Interviewer: The target is a maltose/galactoside acetyltransferase domain-containing protein: MKTEREKMIAGEPYNPKDPELVSGMKAVRDKITTFNHSAHGDSATRKKMLDDIFGTCGPDCYIEPPLSVDYGFNIHLGRNVYANFNCVFLDCAPITIGDDTMFGPNVQVYTASHPLDAVQRCSGVEFAKPITIGKMCWIGGGAILCPGITIGDRAVVAAGAVVTKDVPADVLVGGNPAKLIKHIPPPTNQAAQ

The starting design is a 63-residue minibinder: SDEEEDQLIMIMAAELYRFLKHRGKSLRAFRRYFKYVFGEELMHLFYRFVRENNITDDDDDDD

Here is the predicted structure of the unmutated complex.
């Protein structure tokens, strides 16, 4: 029989008021509070805190506080991921971020949603869908990433965009809802450095 | 509008500049990556950003 945590990780309907989930949210809030008040310039200490907060945190990741998460354990970073101030990762479902991806400030990654039907919504029904962000992406400041999307490698999301659908590799998208602005040519070895 | 799009790209230029400085990259790397993402047709916005923010080639000066 699946626990509510197992249901949540699997992307199945789950009870957000389950005692284990509530306890996990409280525990990560303490870790987030410590991270958010950490000394400027102590990158090694901050990295160790991120290792403790996230489910996976590859080498050389750097995040400017403040950081907000729901659980932490559903967030998986590759290597060398950068995030600027005030990023929000609502990881009610897995959030996976590939190597070398960077986030501007105030990026909002939302895995959770509620039914459009008011009666169902008021019943407490929640669902979450994972968000996958590829390698070498640039998520512009103030962007909102909606539940269940995949962002392809090397894609760029313009500042302030609201991404409601999958984004292919090697494109620039923008606007609300985000739409294709242009294709980005394949990187040269020098540009990729 | 065109000006609104230009201002959006200028905001992104600031994000990119800050990120690349964090990684110890040069102004040349900043120009190269901006051009890669936005294309030659938008390079006037790169130079506008550099001018308006008084950015110079001597970013290595830490005197």
């Amino acid at each position: 029989m699946k626990t509510e945590r197992e249901k949540m990780i699997a992307g199945e309907p789950y009870n957000p008021k389950d005692p284990e989930l509530v306890s996990g949210m409280k525990a990560v809030r303490d870790k987030i509070t410590t991270f958010n008040h950490s000394a400027h310039g102590d990158s090694a200490t901050r990295k160790k805190m991120l290792d403790d907060i996230f489910g996976t945190c590859g080498p050389d990741c750097y995040i400017e506080p403040p950081l907000s998460v729901d659980y932490g354990f559903n967030i998986h970073l590759g290597r060398n991921v950068y995030a600027n101030f005030n990023c929000v990762f609502l990881d009610c479902a897995p959030i996976t971020i590939g190597d070398d991806t960077m986030f501007g400030p105030n990026v909002q990654v939302y895995t959770a949603s509620h039914p459009l039907d008011a009666v169902q919504r008021c019943s407490g029904v929640e669902f979450a869908k994972p968000i996958t962000i590829g390698k070498m992406c640039w998520i512009g400041g103030g962007a909102i990433l909606c539940p269940g999307i995949t962002i392809g490698d090397r894609a760029v999301v313009a500042a302030g965009a609201v991404v409601t659908k999958d984004v292919p590799a090697d494109v620039l998208v923008g606007g609300n809802p985000a739409k294709l602005i242009k294709h980005i040519p394949p990187p040269t070895n020098q540009a990729a450095q | 509008s065109d000006e609104e799009e230009d201002q959006l790209i200028m905001i992104m230029a600031a994000e990119l500049y800050r990120f690349l400085k964090h990684r110890g990259k040069s102004l040349r790397a900043f120009r190269r990556y901006f051009k890669y993402v936005f294309g030659e047709e938008l390079m006037h916005l790169f130079y506008r950003f550099v001018r308006e923010n008084n950015i110079t080639d001597d970013d290595d000066d830490d005197d």

Where does it sit?

Designer: Its first two helices gather around target Trp138, which binder Met12, Leu16, Val37 and Phe38 all touch. The first helix also reaches target Tyr62 and Tyr82, and the second reaches target Ile184 and Pro187. All structures and binding outcomes here are computed, not measured.

Interviewer: The first trial is M12L/E15N/L16H/F38P. All four original binder residues contact target Trp138, Glu15 through a hydrogen bond. How would you describe the impact on binding?

Designer: Strongly negative, the predictions say. No reliable pose emerges. Disturbing so much around one tryptophan probably matters, and proline may distort the second helix.

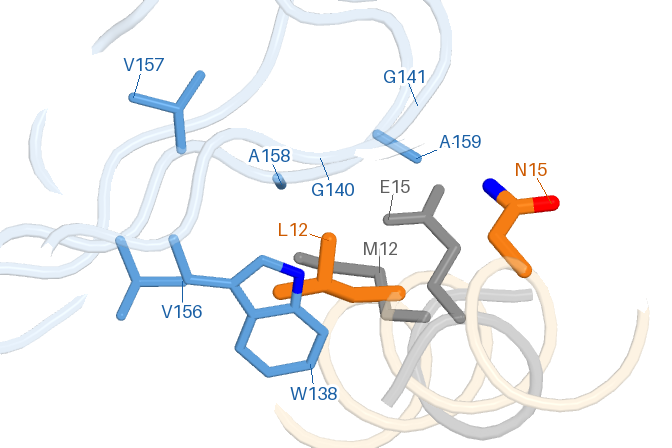
E15N and M12L near target Trp138 and Gly141, with old side chains gray, new ones orange and target residues blue. In every panel, a dashed line is a polar contact in that particular model; the text follows the consensus of the predictions, so the two can differ.

Interviewer: In M12S/K25R/Y33R/Y36F, Met12 starts against target Trp138 and Ala158, and Tyr36 against target Ile184 and Pro187. Binder Lys25 and Tyr33 make little or no contact. Is this stronger or weaker than the parent sequence, our best so far?

Designer: Much weaker, as modelled, with no dependable placement. Serine may be too small and polar to replace methionine against the tryptophan.

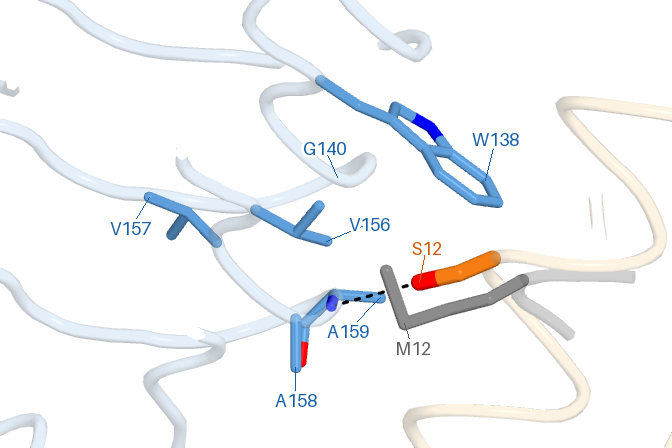
M12S near target Trp138 and Ala158.

Interviewer: Take F19Y/Y36R/D62P. Phe19 rests on target Tyr82 and Met102, Tyr36 on target Ile184 and Pro187, and Asp62 has no lasting contact. Is this an improvement?

Designer: Yes, a predicted improvement, and it becomes the parent sequence. Tyr19 keeps the same partners, while Arg36 lies against target Pro185 and Pro187. Binder Arg18 gains a salt bridge to target Glu64, and binder Tyr33 meets target Trp138. These indirect gains may explain the result, though no single edit can claim them.

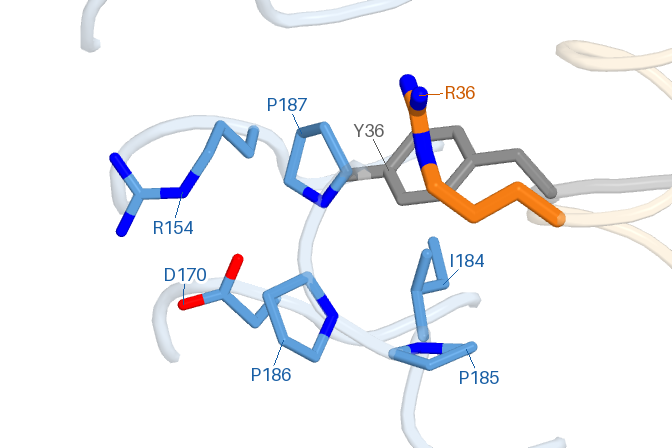
Y36R near target Pro185 and Pro187.

Interviewer: I11L/R18K/Y19Q/R23Q changes Arg18, paired with target Glu64, and Tyr19, on target Tyr82 and Met102. Ile11 and Arg23 only graze the target. Is my colleague right to expect poorer binding?

Designer: Yes, far poorer in the prediction. Lys18 keeps the salt bridge and Gln19 its neighbours, but binder Leu8 and Arg36 lose their packing against target Ala159 and Pro185, respectively. Glutamine may be a poor substitute for an aromatic ring on this nonpolar patch.

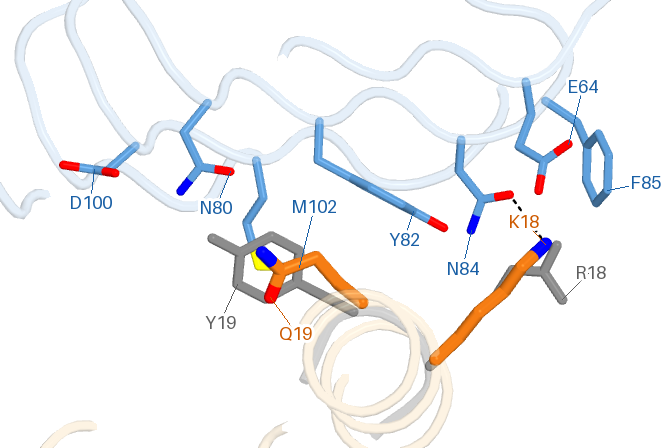
R18K and Y19Q near target Glu64, Tyr82 and Met102.

Interviewer: With Y33I/F38N/G39I, Tyr33 and Phe38 start on target Trp138. Phe38 also contacts target Leu172 and Lys182, and Gly39 brushes that lysine. Can these edits be regarded as beneficial?

Designer: No, they are predicted to be very detrimental. The pose is uncertain, but removing both rings plausibly strips hydrophobic cover from the tryptophan.

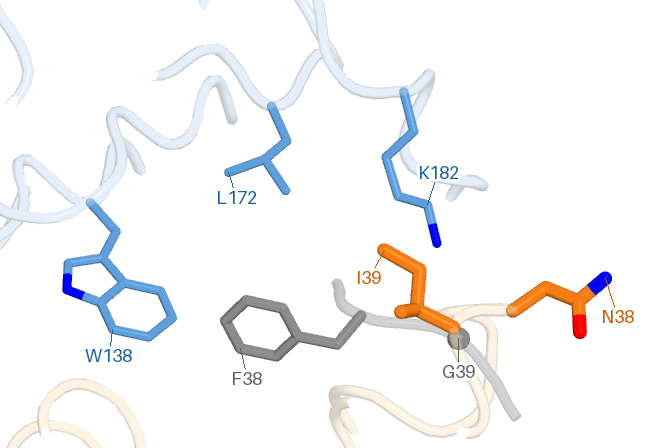
F38N and G39I, laid onto the earlier design's pose, near target Trp138, Leu172 and Lys182.

Interviewer: L16A/R36N/V37R replaces Leu16 on target Trp138, Arg36 on the target prolines, and Val37 on target Val156. What is the impact?

Designer: Most likely very negative, with no convincing pose computed. Alanine could leave a gap, while Arg37 would put a bulky charge at a nonpolar contact.

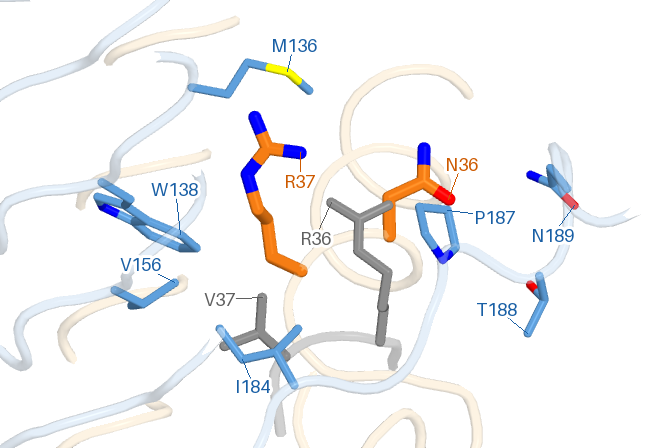
V37R and R36N near target Val156 and Pro187.

Interviewer: Consider L8I/E15D/R18E/F38L. Glu15 hydrogen-bonds to target Trp138 and the Gly141 backbone, and Arg18 pairs with target Glu64. Leu8 touches target Ala159, and Phe38 target Trp138 and Leu172. Stronger or weaker?

Designer: Far weaker, by prediction. Asp15 keeps the backbone bond but loses the tryptophan bond, Glu18 loses the salt bridge, and Leu38 no longer reaches target Leu172. Shorter reach and like-charge repulsion probably both contribute.

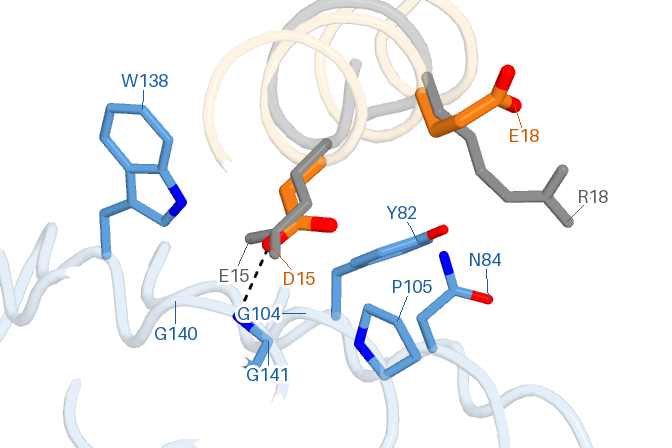
E15D and R18E near target Tyr82, Trp138 and Gly141.

Interviewer: In Y19L/H22W/R32N/R36M, binder Tyr19 and His22 start out sharing target Tyr82, Arg36 meets the target prolines, and Arg32 has no steady partner. Does binding improve?

Designer: No, a large regression is predicted, without a trustworthy pose. Losing one ring and enlarging another may spoil the fit around that target tyrosine.

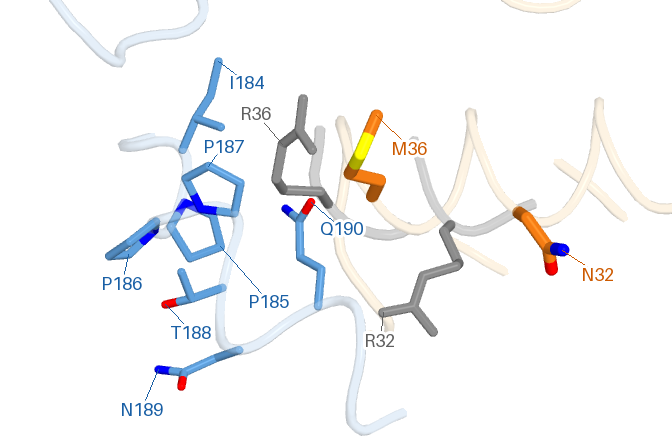
R36M and R32N near target Pro185 and Pro187.

Interviewer: E15L/H22L/F38G replaces Glu15 and Phe38 at target Trp138, and His22 against target Tyr62 and Tyr82. My colleague expects poorer binding. Do you agree?

Designer: Yes, modelled binding is much poorer and the placement unresolved. Leucine cannot make glutamate's hydrogen bonds, and glycine has no side chain to pack, so either could contribute.

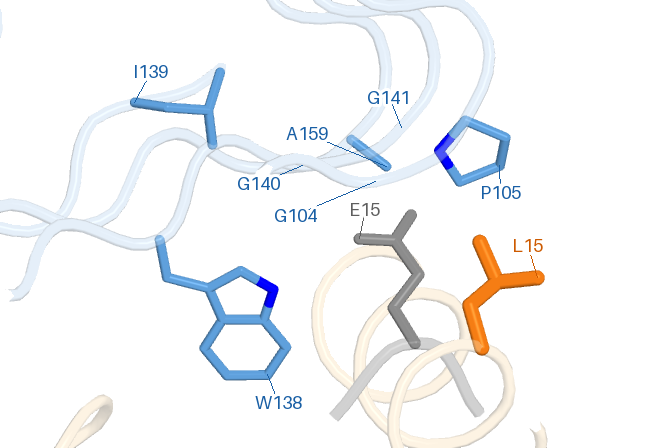
E15L near target Trp138 and Gly141.

Interviewer: Before L16I/H22E/R23K/R36Q, Leu16 touches target Trp138, His22 the target tyrosines and Arg36 the target prolines, while Arg23 skims target Asn80. Are the edits beneficial?

Designer: No, they are expected to be highly detrimental. With no clear pose, contacts cannot explain why, though glutamate may suit those aromatic neighbours less than histidine does.

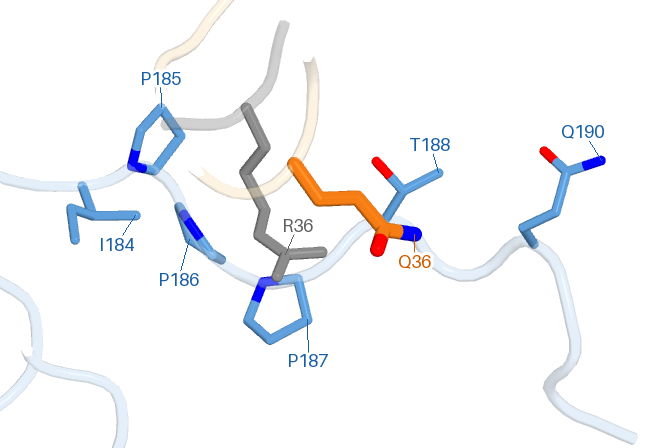
R36Q near target Pro185 and Pro187.

Interviewer: L8Q/I11M/E15D alters Leu8 and Ile11, beside target Ala159, and Glu15, bonded to target Trp138 and Gly141. How would you describe the effect?

Designer: Sharply negative, as computed. Asp15 touches target Pro105 but makes neither hydrogen bond, and Gln8 hardly reaches target Ala159. Aspartate retains the charge, which suggests that length matters at binder position 15.

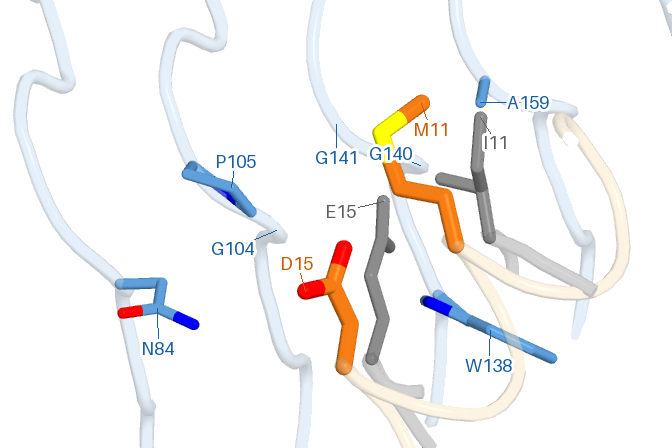
E15D and I11M near target Pro105, Trp138 and Ala159.

Interviewer: E15L/L16F/R32Q/G39N changes Glu15 and Leu16, both at target Trp138, plus binder Arg32 and Gly39, which make little or no contact. A stronger binder or a weaker one?

Designer: A far weaker one is predicted, with no settled pose. Lost hydrogen bonding and crowding from phenylalanine are plausible causes.

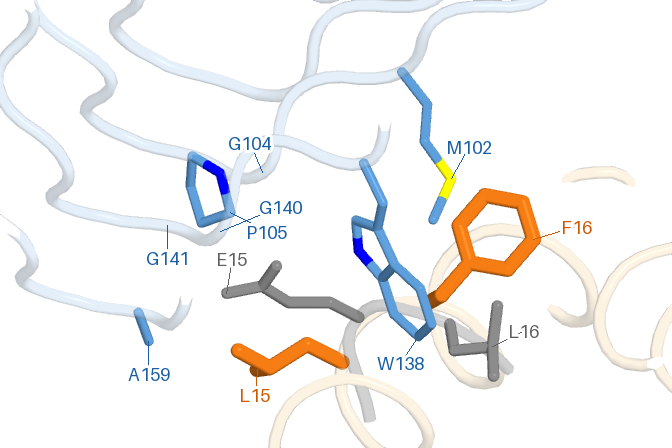
E15L and L16F near target Met102 and Trp138.

Interviewer: For L16V/Y19I/R32L/R36W, Leu16 starts on target Trp138, Tyr19 on target Tyr82 and Met102, and Arg36 on the target prolines, with Arg32 free. Is this an improvement?

Designer: No, a large predicted regression. Yet Trp36 spreads across the target from Arg154 to Pro187 and Ala191, Leu32 reaches target Gln190, and binder Val16 and Ile19 keep their partners. The contacts don't explain the loss. Perhaps those two beta-branched residues destabilize the first helix.

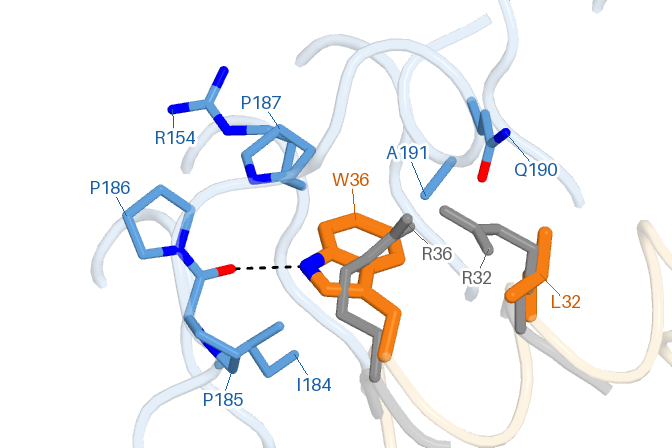
R36W and R32L near target Arg154, Pro187 and Gln190.

Interviewer: L20Y/K25R/F30M/R48K changes residues with no persistent target contact. Is it true, as my colleague thinks, that it binds more poorly?

Designer: No, it is predicted to bind more strongly, and it becomes the parent sequence. The new residues make no lasting contact either. Binder Leu8 even loses its packing with target Ala159, and Phe38 its backbone bond to target Lys182. Contacts don't account for the gain, which might arise within the binder's own fold.

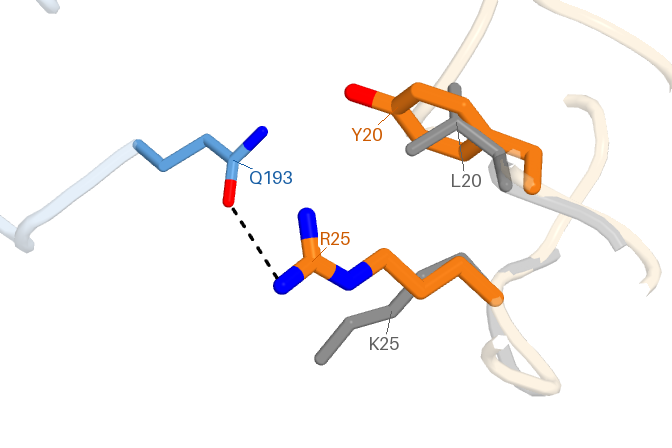
K25R and L20Y with target Gln193.

Interviewer: Now D2T/R18K/R23K/R51D. Arg18 contacts target Glu64 and Phe85, and Arg23 currently bonds to the backbones of target Asp60 and Asn80. Binder Asp2 and Arg51 lack steady contacts. Can this be regarded as beneficial?

Designer: Yes, it is modelled as beneficial, and all four edits carry forward. Lys18 keeps the salt bridge and both packs against and hydrogen-bonds to target Asn84. Lys23 bonds to target Asn80, and the backbone of binder Arg36 to target Lys182. Lysines may fit this polar edge well, but each also appears in an earlier losing combination, so the credit is uncertain.

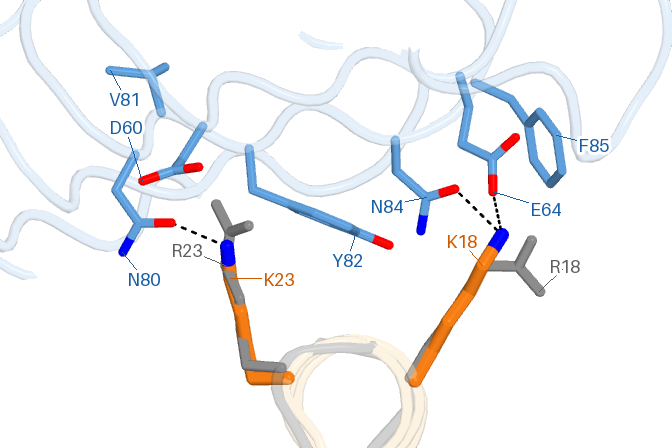
R18K and R23K near target Glu64, Asn80 and Asn84.

Interviewer: K18E/A29S/R36Y/V37I replaces Lys18 at target Glu64 and Asn84, Arg36 at the target prolines, Val37 at target Val156, and the noncontacting Ala29. What is the impact?

Designer: Negative, according to the prediction, so the parent sequence stays. Tyr36 and Ile37 add packing against target Ile184, but Glu18 loses the salt bridge and hydrogen bond. The charge reversal probably outweighs the added packing.

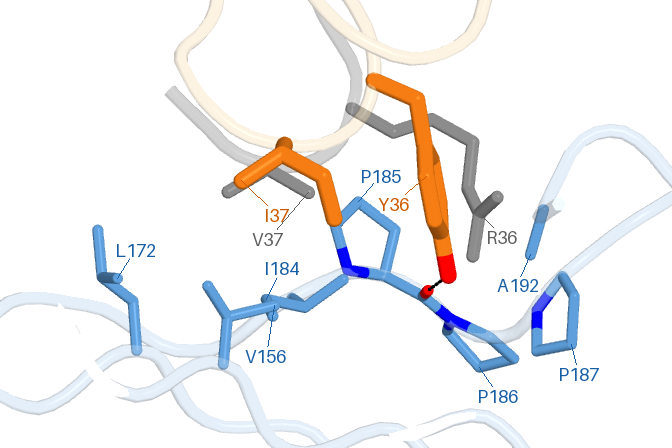
R36Y and V37I near target Val156, Ile184 and Pro187.

Interviewer: Which design is best overall?

Designer: The one carrying D2T/R18K/F19Y/L20Y/R23K/K25R/F30M/Y36R/R48K/R51D/D62P. It is predicted to bind far better than the start, with a confidently modelled interface: STEEEDQLIMIMAAELYKYYKHKGRSLRAMRRYFKRVFGEELMHLFYKFVDENNITDDDDDPD

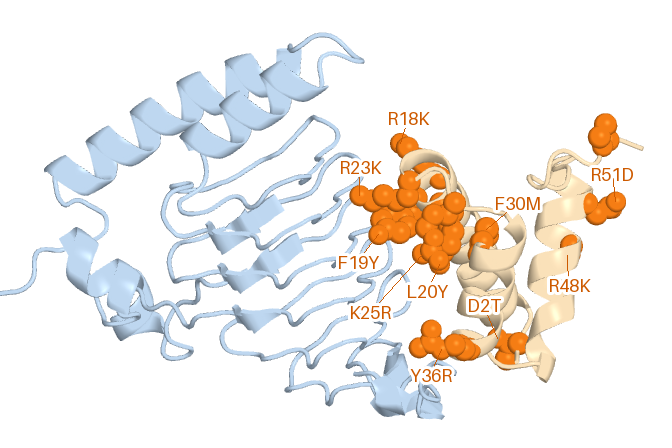
The final complex, with the target pale blue, the binder pale orange and side chains that differ from the start as orange spheres.

Interviewer: What does this target want from a binder?

Designer: The predictions favor a hydrophobic cluster around target Trp138, made by binder Met12, Leu16, Tyr33 and Phe38, flanked by Leu8 on target Ala159 and Val37 on target Val156. They favor glutamate at binder position 15, long enough to hydrogen-bond to both target Trp138 and the Gly141 backbone.

Farther along the binder, they favor rings at 19 and 22 against target Tyr82, a positive charge at 18 facing target Glu64, and a hydrogen-bond donor at 23 for target Asn80. Arginine at 36 fits beside target Pro185 and Pro187.

Because the edits come in groups, these preferences are inferences. Still, the predictions argue against shortening Glu15 or making it nonpolar, putting an acid at 18, or introducing small or polar residues into the hydrophobic cluster. Extra contacts alone do not ensure better predicted binding.